A tryptophan in a loop, flanked by a glutamate and a proline, was the most distinctive residue of this binding site. Its broad ring offered a surface to pack against, and the backbone around it offered hydrogen bonds. The target was a 2Fe-2S iron-sulfur cluster binding domain-containing protein from Burkholderiales, possibly just one domain of it, and the starting design was an 86-residue minibinder. All structures and binding changes described here were computed predictions, and none was measured.

Target sequence: MPGSSPTPLVSDQTSGSDSGHRVFTARVERADLSFEAPASVPLLQAAELAGLALRNSCRNGTCRTCLCQLVSGEVVYRVEWPGLSAEEKQQGYILPCVAHPSSDLVIRLPA

Starting binder: HIKYKIEVEIEYDKKTGKPYKLGIQIFRYDEEEGILESYTIGAKLLKNGNVKVKTAYPDGNIEIKEVSKKEAINMIIKFLREVLSQ

Predicted structure:
């Protein structure tokens, strides 16, 4: 986000990018809530910095307490083996504690 | 009923044809609710001949060590025993 003191490599592009320097917007489906989601930090951390309390426990990608589902957008993982099956990844399930945004996102929280 | 599903990934060095990275994930799941949690151990052979081993547990514990190849094998065995004997 080029608000106060950014050092962007691509300052005029505010939407989806694969760059680790980008800041995306994450929105919670069926809630009037959105937050800044830098590619450089896990979604859980970004939500917490914005004052949004998402379910969490292990923060290492194994306990699955933070499990939610992408409605749109993409994430990448810096840990090699997030605790998701291949089928779950195809269905859009993510673990915000270790997932980094690679585009603007819309997420669906579990009931 | 609680079941365990084990996934194993082995990567091979293209130059030598030998394995250099191993990943094991153990998924604990319930037949009705699906995957409950996972346990991971990864082992990567380093250029100096040692192995970098990383374990991650659902209670939040993470262990990262650089050990000999023999010690890495022992760590993998201990991991399997601990997780699968629950």

The binder met the target mainly through its β-strands. Binder Glu9, Lys21 and Gln25 gathered around the tryptophan, Trp81, with Lys21 also forming a salt bridge to target Glu80, while binder Phe27 lay against target Gly83 and Leu84. Another target loop, from Asn60 to Arg64, met the binder's third to fifth strands.

## Trial 1: Positions 35 and 42

Ile35Tyr/Gly42Ile was predicted to weaken binding relative to the starting design. On the binder's third strand, Tyr35 kept the old contacts with target Arg64 and reached Ser85, Glu87 and Glu88, while Ile42 packed against target Trp81, which glycine had only grazed. These added contacts did not explain the decline. The starting design remained the running best.

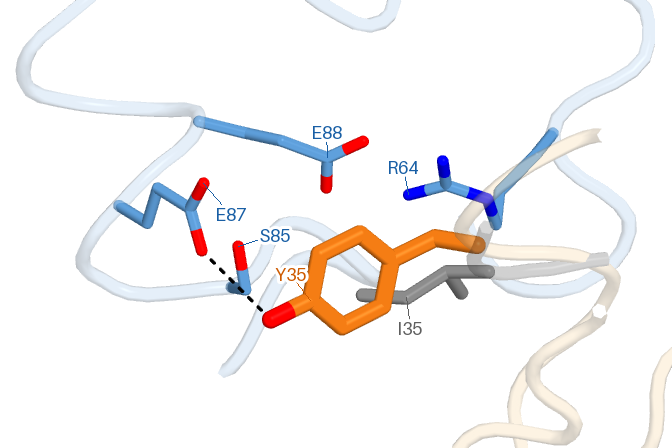
Ile35Tyr beside target Arg64, Ser85, Glu87 and Glu88, with the old side chain gray, the new one orange and target residues blue. Only one of the repeated predictions is pictured each time, with dashes for its possible hydrogen bonds; the description keeps to bonds found in a majority of the models.

## Trial 2: Positions 35 and 36

Ile35Tyr/Leu36Gln was predicted to be advantageous and became the running best. Neither third-strand residue did much directly: Tyr35 lost isoleucine's hold on target Arg64, and Gln36, like the leucine before it, only brushed that arginine. Elsewhere, some contacts with target Asn60, Thr62 and Cys63 disappeared, but binder Lys5 gained a salt bridge to target Glu87 and binder Glu7 engaged target Ser85 and Ala86. The benefit may therefore have been indirect.

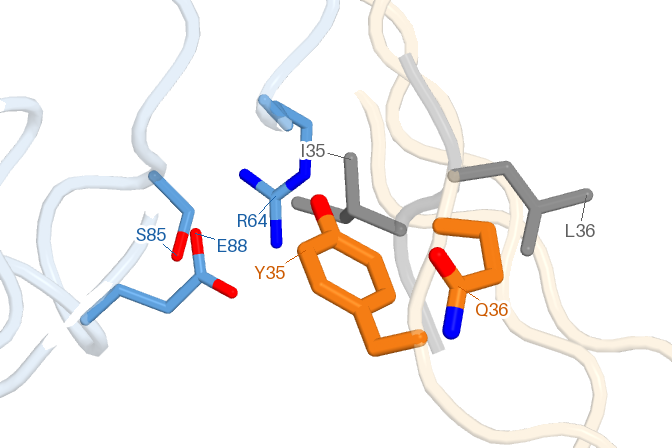
Ile35Tyr/Leu36Gln with target Arg64, Ser85 and Glu88.

## Trial 3: Positions 56 and 60

Ala56Glu/Gly60Val was predicted to be severely damaging and was dropped. In the running best, binder Ala56 rested on target Thr62, and the backbone of binder Gly60 hydrogen-bonded to target Asn60. The variant could not be placed reliably on the target. A charge in a tight space or a branched residue in place of flexible glycine could have been responsible.

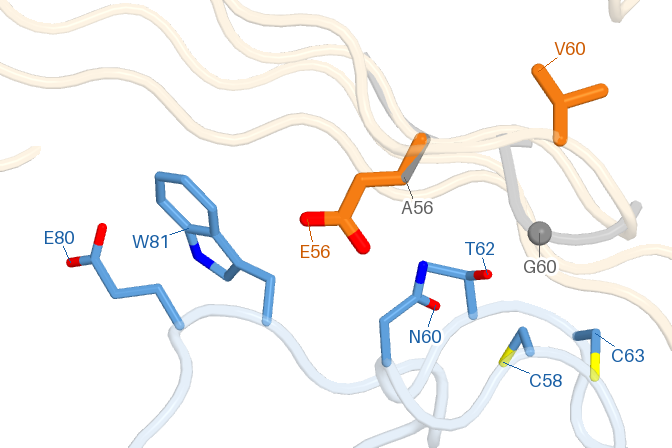
Ala56Glu/Gly60Val laid onto the earlier design's pose, near target Asn60, Thr62, Glu80 and Trp81.

## Trial 4: Positions 9 and 62

With Glu9Ile/Ile62Ala, predicted binding weakened greatly, so the running best stood. Isoleucine on the first strand could not make glutamate's hydrogen bond to target Trp81. On the fifth strand, the short alanine gave up Ile62's packing against target Asn60 and Thr62. Each replacement removed an interaction, and their costs could not be separated.

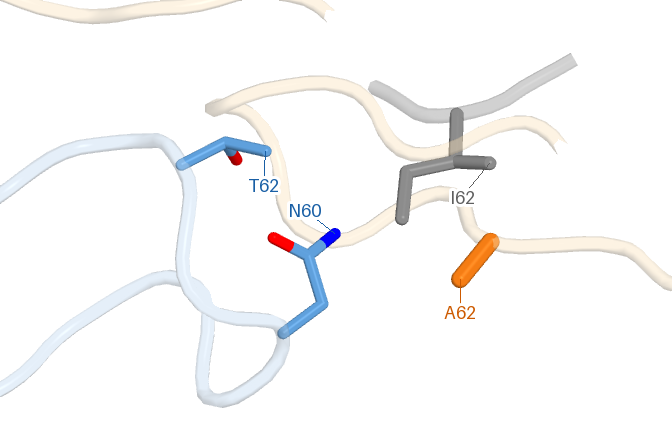
Ile62Ala next to target Asn60 and Thr62.

## Trial 5: Positions 37 and 57

Glu37Asp/Tyr57Glu was predicted to be highly damaging. Binder Glu37 and Tyr57 had made only glancing contact with target Arg64 and Thr62, respectively, yet the variant had no dependable binding arrangement. Contacts explained little here. Aspartate suits β-strands poorly and tyrosine suits them well, so the binder's own sheet may have suffered.

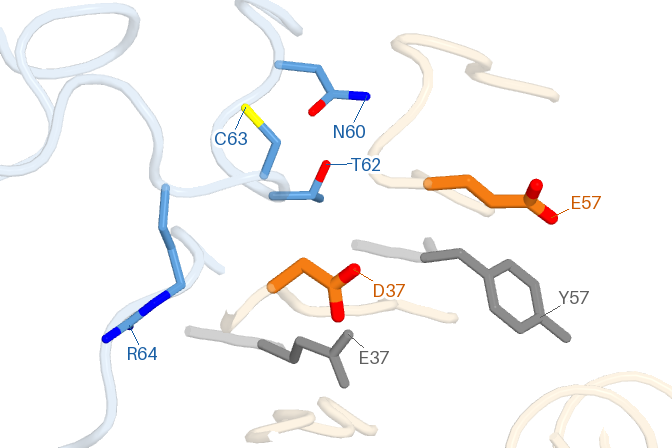
Glu37Asp/Tyr57Glu alongside target Asn60, Thr62, Cys63 and Arg64.

## Trial 6: Positions 25 and 60

The pair Gln25Leu/Gly60Gln was predicted to weaken binding sharply and was discarded. Leu25, on the second strand, still lay against target Trp81 but lacked glutamine's hydrogen bonds to the backbone of Trp81 and Pro82. Binder Gln60 kept the backbone bond to target Asn60. The cost could have come from the lost bonds or from the loss of glycine's conformational freedom.

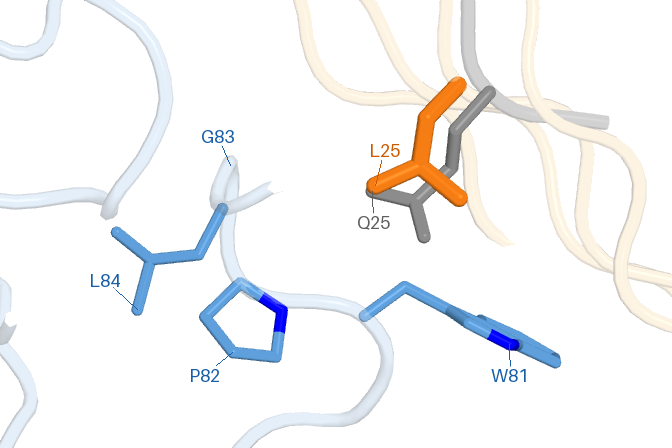
Gln25Leu beside target Trp81, Pro82, Gly83 and Leu84.

## Trial 7: Positions 27 and 35

For Phe27Arg/Tyr35Gln, the prediction was much weaker binding. The second-strand phenylalanine had covered target Gly83, Leu84 and Ser85. Arginine exchanged that packing for a salt bridge to target Glu88, while coming close to the like charge of target Arg64. Binder Glu9 and Gln25 also lost their hold on Trp81. Position 35 had no stable contact before or after.

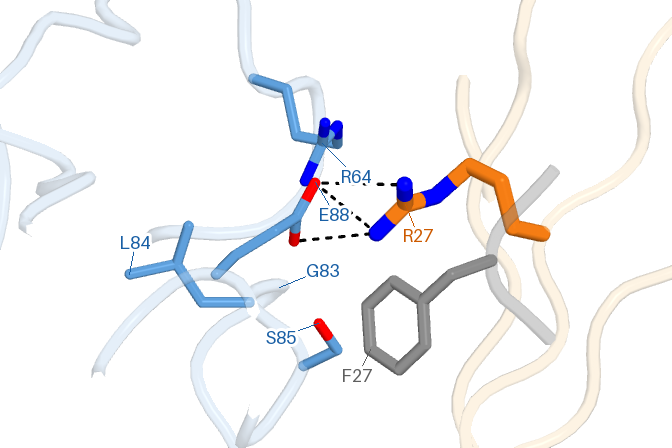
Phe27Arg among target Arg64, Gly83, Leu84, Ser85 and Glu88.

## Trial 8: Positions 25 and 35

Gln25Lys/Tyr35Lys was predicted to be damaging. Binder Lys25 kept the packing on target Trp81 and bonded to the backbone of Pro82 and Leu84, but it lost the bond to Trp81's backbone and sat near target Lys89. Repulsion between those positive charges may have contributed. Binder Lys35 found no lasting partner.

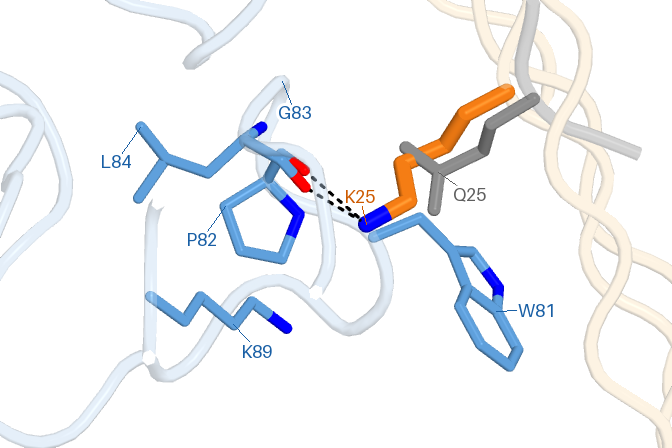
Gln25Lys with target Trp81, Pro82, Leu84 and Lys89.

## Trial 9: Positions 22 and 58

Binding was predicted to weaken with Leu22Glu/Pro58Thr. Before and after, binder position 22 only skimmed target Trp81, and position 58 only skimmed target Thr62 and Cys63, so the contacts gave no explanation. Removing proline may have loosened the binder loop in which it sat.

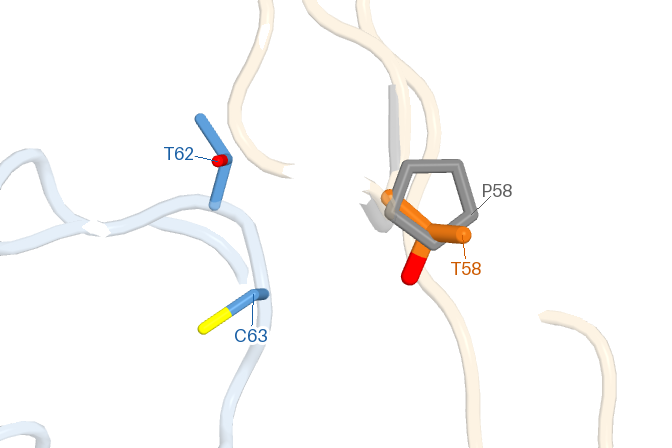
Pro58Thr near target Thr62 and Cys63.

## Trial 10: Positions 25 and 40

Gln25Glu/Thr40Val was predicted to be very damaging. Both original residues, on neighboring binder strands, had pressed against target Trp81, and the variant's placement was too uncertain for its contacts to be read. Charged glutamate cannot donate hydrogen bonds as glutamine does, and it may have been a poor neighbor for the target's backbone carbonyls. The valine's share was unknown.

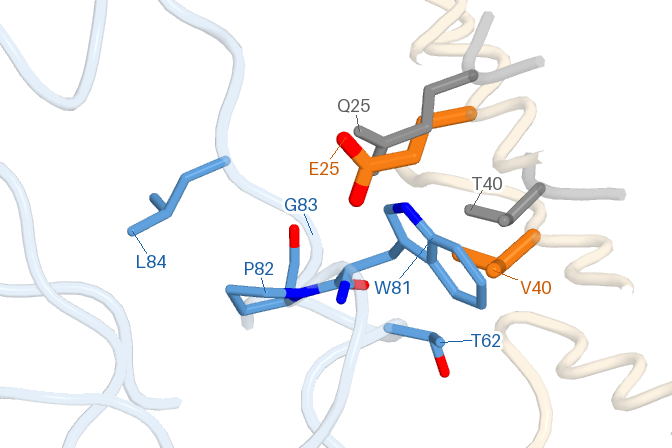
Gln25Glu/Thr40Val by target Thr62 and the stretch from Trp81 to Leu84.

## Trial 11: Positions 7 and 58

Glu7Thr/Pro58Phe weakened predicted binding by a wide margin. On the first strand, Glu7 had lain against target Ser85 and Ala86 and bonded to Ala86's backbone, whereas the shorter threonine held no steady contact. Ala86 begins a helix, where exposed backbone NH groups tend to welcome a carboxylate, which may be why glutamate fitted. Binder Phe58 stayed as marginal to the interface as proline had been.

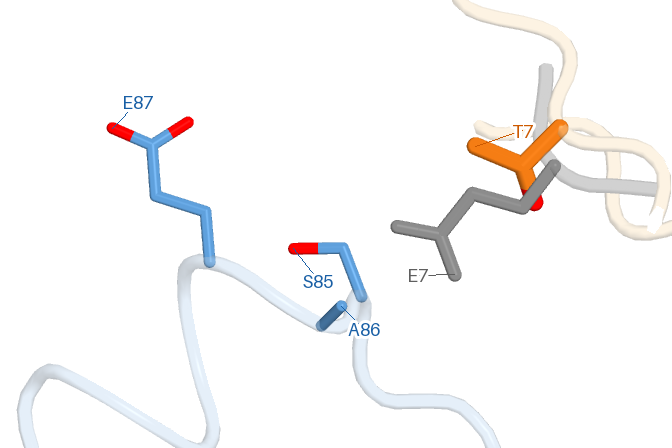
Glu7Thr facing target Ser85, Ala86 and Glu87.

## Trial 12: Positions 7 and 40

The replacements Glu7Arg/Thr40Glu were predicted to be severely damaging, leaving the trial 2 design as the running best. No trustworthy complex emerged. Arginine removed the carboxylate that had met target Ala86, and glutamate put a charge where binder Thr40 had touched target Trp81. Either could have unsettled the interface.

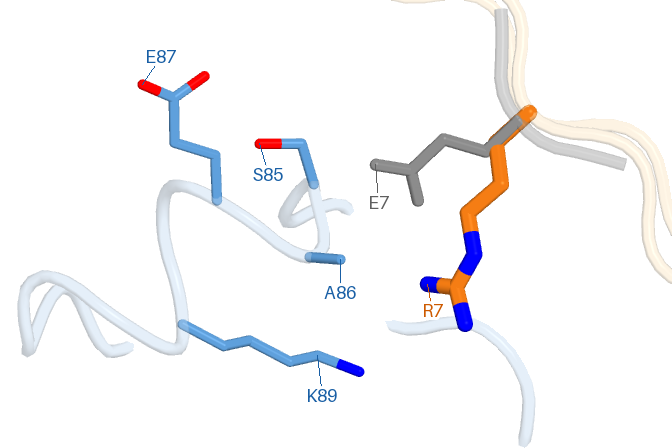
Glu7Arg laid onto the earlier design's pose, with target Ser85, Ala86, Glu87 and Lys89.

## Trial 13: Positions 25 and 56

Gln25Leu/Ala56Gln was predicted to strengthen binding, and both replacements were carried forward. Leu25 again kept the packing on target Trp81 while giving up the hydrogen bonds. This time, Gln56 reached from the fourth strand to bond with Trp81's backbone, retaining alanine's contact with target Thr62. Binder Lys54 also settled against Trp81, although binder Glu9 lost its bond to it.

Gln56 may have taken over part of Gln25's polar role. Since Leu25 also appeared in trial 6, its partner evidently mattered: Gln60 may have been harmful there, Gln56 helpful here, or both.

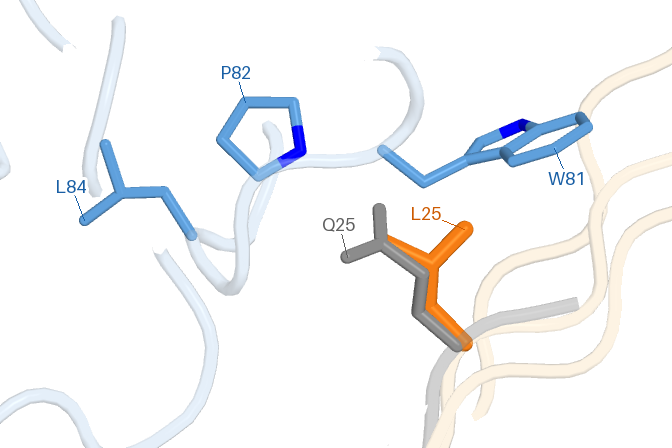
Gln25Leu with target Trp81, Pro82 and Leu84, the old binder laid onto the new pose.

## Trial 14: Positions 56 and 62

Gln56Arg/Ile62Tyr was predicted to weaken binding greatly. The long arginine bonded to the backbone of target Asn60, Glu80 and Trp81 but left Thr62, and the tyrosine lost isoleucine's packing on Asn60 and Thr62. The binder shifted on the target, suggesting that the larger side chains did not fit the previous arrangement.

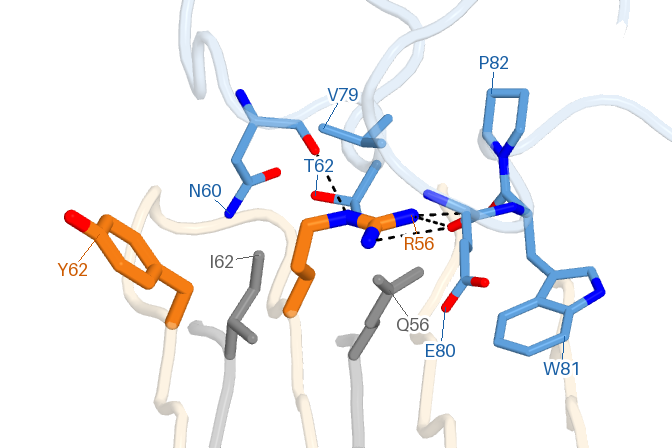
Gln56Arg/Ile62Tyr among target Asn60, Thr62, Val79, Glu80 and Trp81.

## Trial 15: Positions 22 and 54

Leu22Gln/Lys54Ile was predicted to be damaging and was not kept. Binder position 22 still hardly reached target Trp81, and Ile54 leaned on that tryptophan as lysine had. With the contacts essentially unchanged, the cause was unclear.

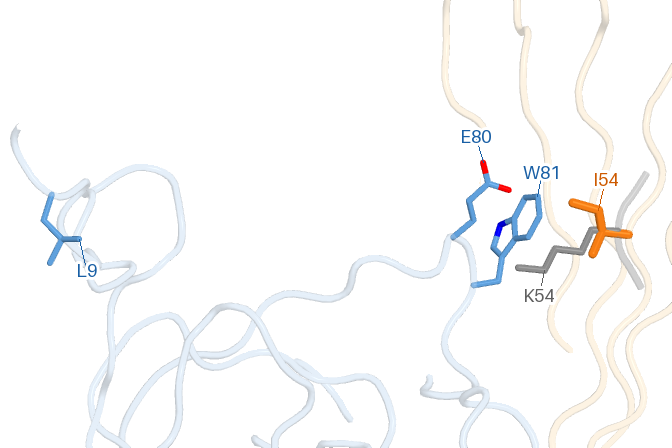
Lys54Ile beside target Leu9, Glu80 and Trp81.

## Trial 16: Positions 23 and 28

Gly23Ala/Arg28Leu was predicted to be advantageous, making it the new running best. On the second strand, alanine's methyl group packed against target Trp81, plausibly filling a gap left by glycine. Position 28 had no consistent target contact with either side chain, though an effect through the binder's fold remained possible. Elsewhere, binder Tyr35 engaged target Arg64, Ser85 and Glu87, while binder Lys5 lost its salt bridge and Gln36 lost some contact with Arg64.

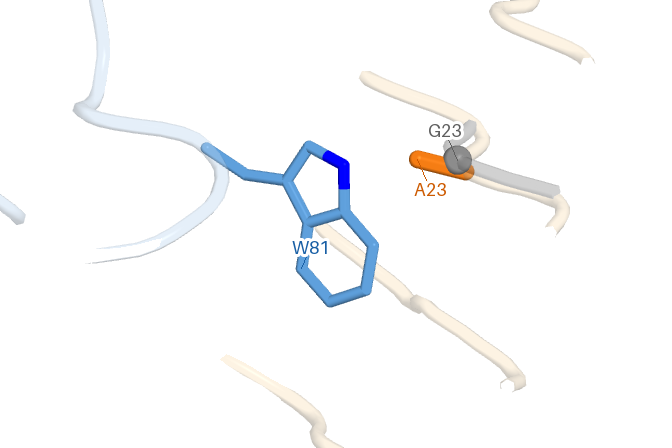
Gly23Ala next to target Trp81.

## Trial 17: Positions 9 and 27

With Glu9Arg/Phe27Trp, binding was predicted to be far weaker. Binder Trp27 preserved the packing on target Gly83, Leu84 and Ser85 and added a bond to Gly83's backbone. Binder Arg9, replacing a glutamate that by now only grazed Trp81, approached the positive target Lys89. Repulsion was a plausible cause, but the bulkier ring could not be excluded.

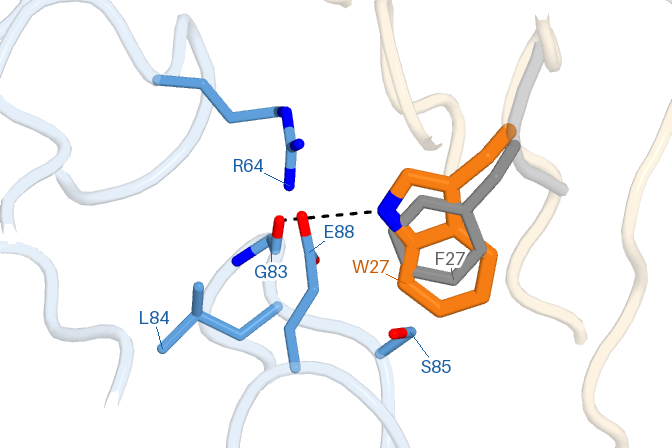
Phe27Trp with target Arg64, Gly83, Leu84, Ser85 and Glu88.

## Trial 18: Positions 36 and 56

Gln36Glu/Gln56Asn was predicted to weaken binding. Asparagine, a methylene shorter than glutamine, still touched target Thr62 but no longer bonded to Trp81's backbone. Binder Glu36 gained a salt bridge to target Arg64 while sitting near the negative target Glu88, and neighboring binder Tyr35 lost its recently gained contacts. The new charge pairing apparently did not make up for these costs.

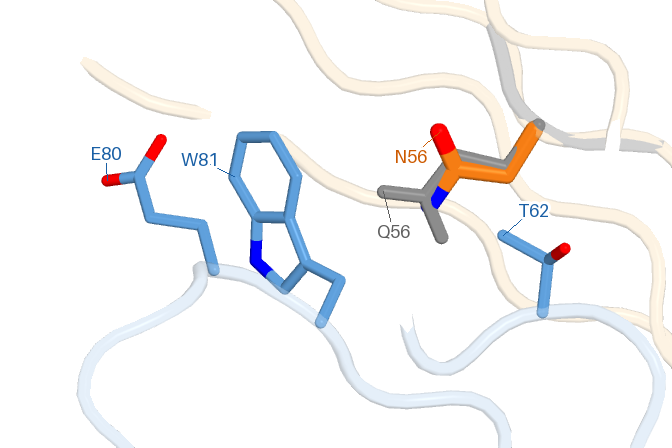
Gln56Asn near target Thr62, Glu80 and Trp81.

## Trial 19: Positions 7 and 27

Glu7Lys/Phe27Ala was predicted to be highly damaging, and the running best stood. The variant lacked both the carboxylate that had met target Ala86 and the ring that had covered target Gly83 to Ser85, and it could not be positioned with confidence. Removing neighboring supports together probably left little to hold this stretch.

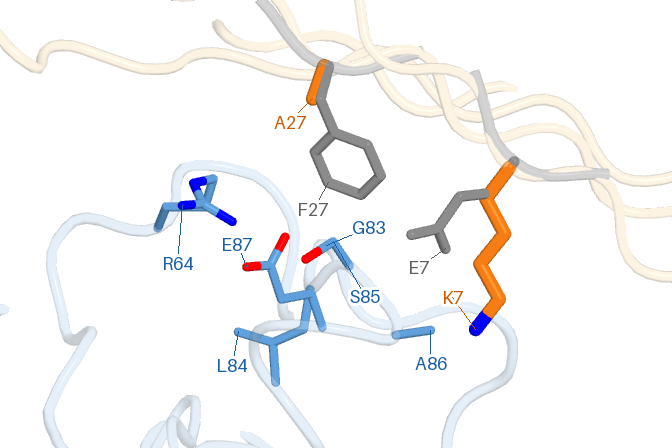
Glu7Lys/Phe27Ala laid onto the earlier design's pose, beside target Arg64 and Gly83 through Glu87.

## What the predictions favored

The best design overall came from trial 16. It carried Gly23Ala/Gln25Leu/Arg28Leu/Ile35Tyr/Leu36Gln/Ala56Gln, had a confidently modelled interface, and was predicted to bind far more strongly than the starting design.

Final binder: HIKYKIEVEIEYDKKTGKPYKLAILIFLYDEEEGYQESYTIGAKLLKNGNVKVKTQYPDGNIEIKEVSKKEAINMIIKFLREVLSQ

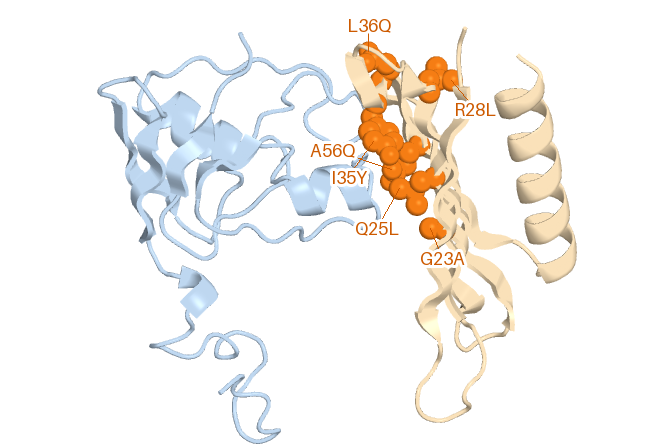
The whole final complex, with the target pale blue, the binder pale orange and the side chains that differ from the start as orange spheres.

Around target Trp81, the predictions favored close packing from binder Ala23, Thr40 and the long side chains of Lys21 and Lys54, with Lys21 also pairing with target Glu80. Leucine at binder position 25 was favored alongside glutamine at 56, which was long enough to link target Thr62 with Trp81's backbone.

Further along the target, they favored phenylalanine at binder position 27 over Gly83 to Ser85, glutamate at position 7 by the start of the helix, and tyrosine at position 35 against Ser85, Glu87 and Glu88. The target's Asn60 to Arg64 loop was held by the backbone of binder Tyr35, Gln36, Tyr57 and Gly60, together with a medium-sized hydrophobic side chain, isoleucine, at position 62.

Because replacements came in pairs, the cautions about single positions remained inferences. The predictions went against variants that put positive charge near target Lys89 or Arg64, introduced glutamate at binder positions 25, 40 or 56, replaced binder Pro58 or Gly60, or changed the size of binder Phe27, Gln56 or Ile62. An added hydrogen bond or salt bridge was not enough by itself to strengthen predicted binding.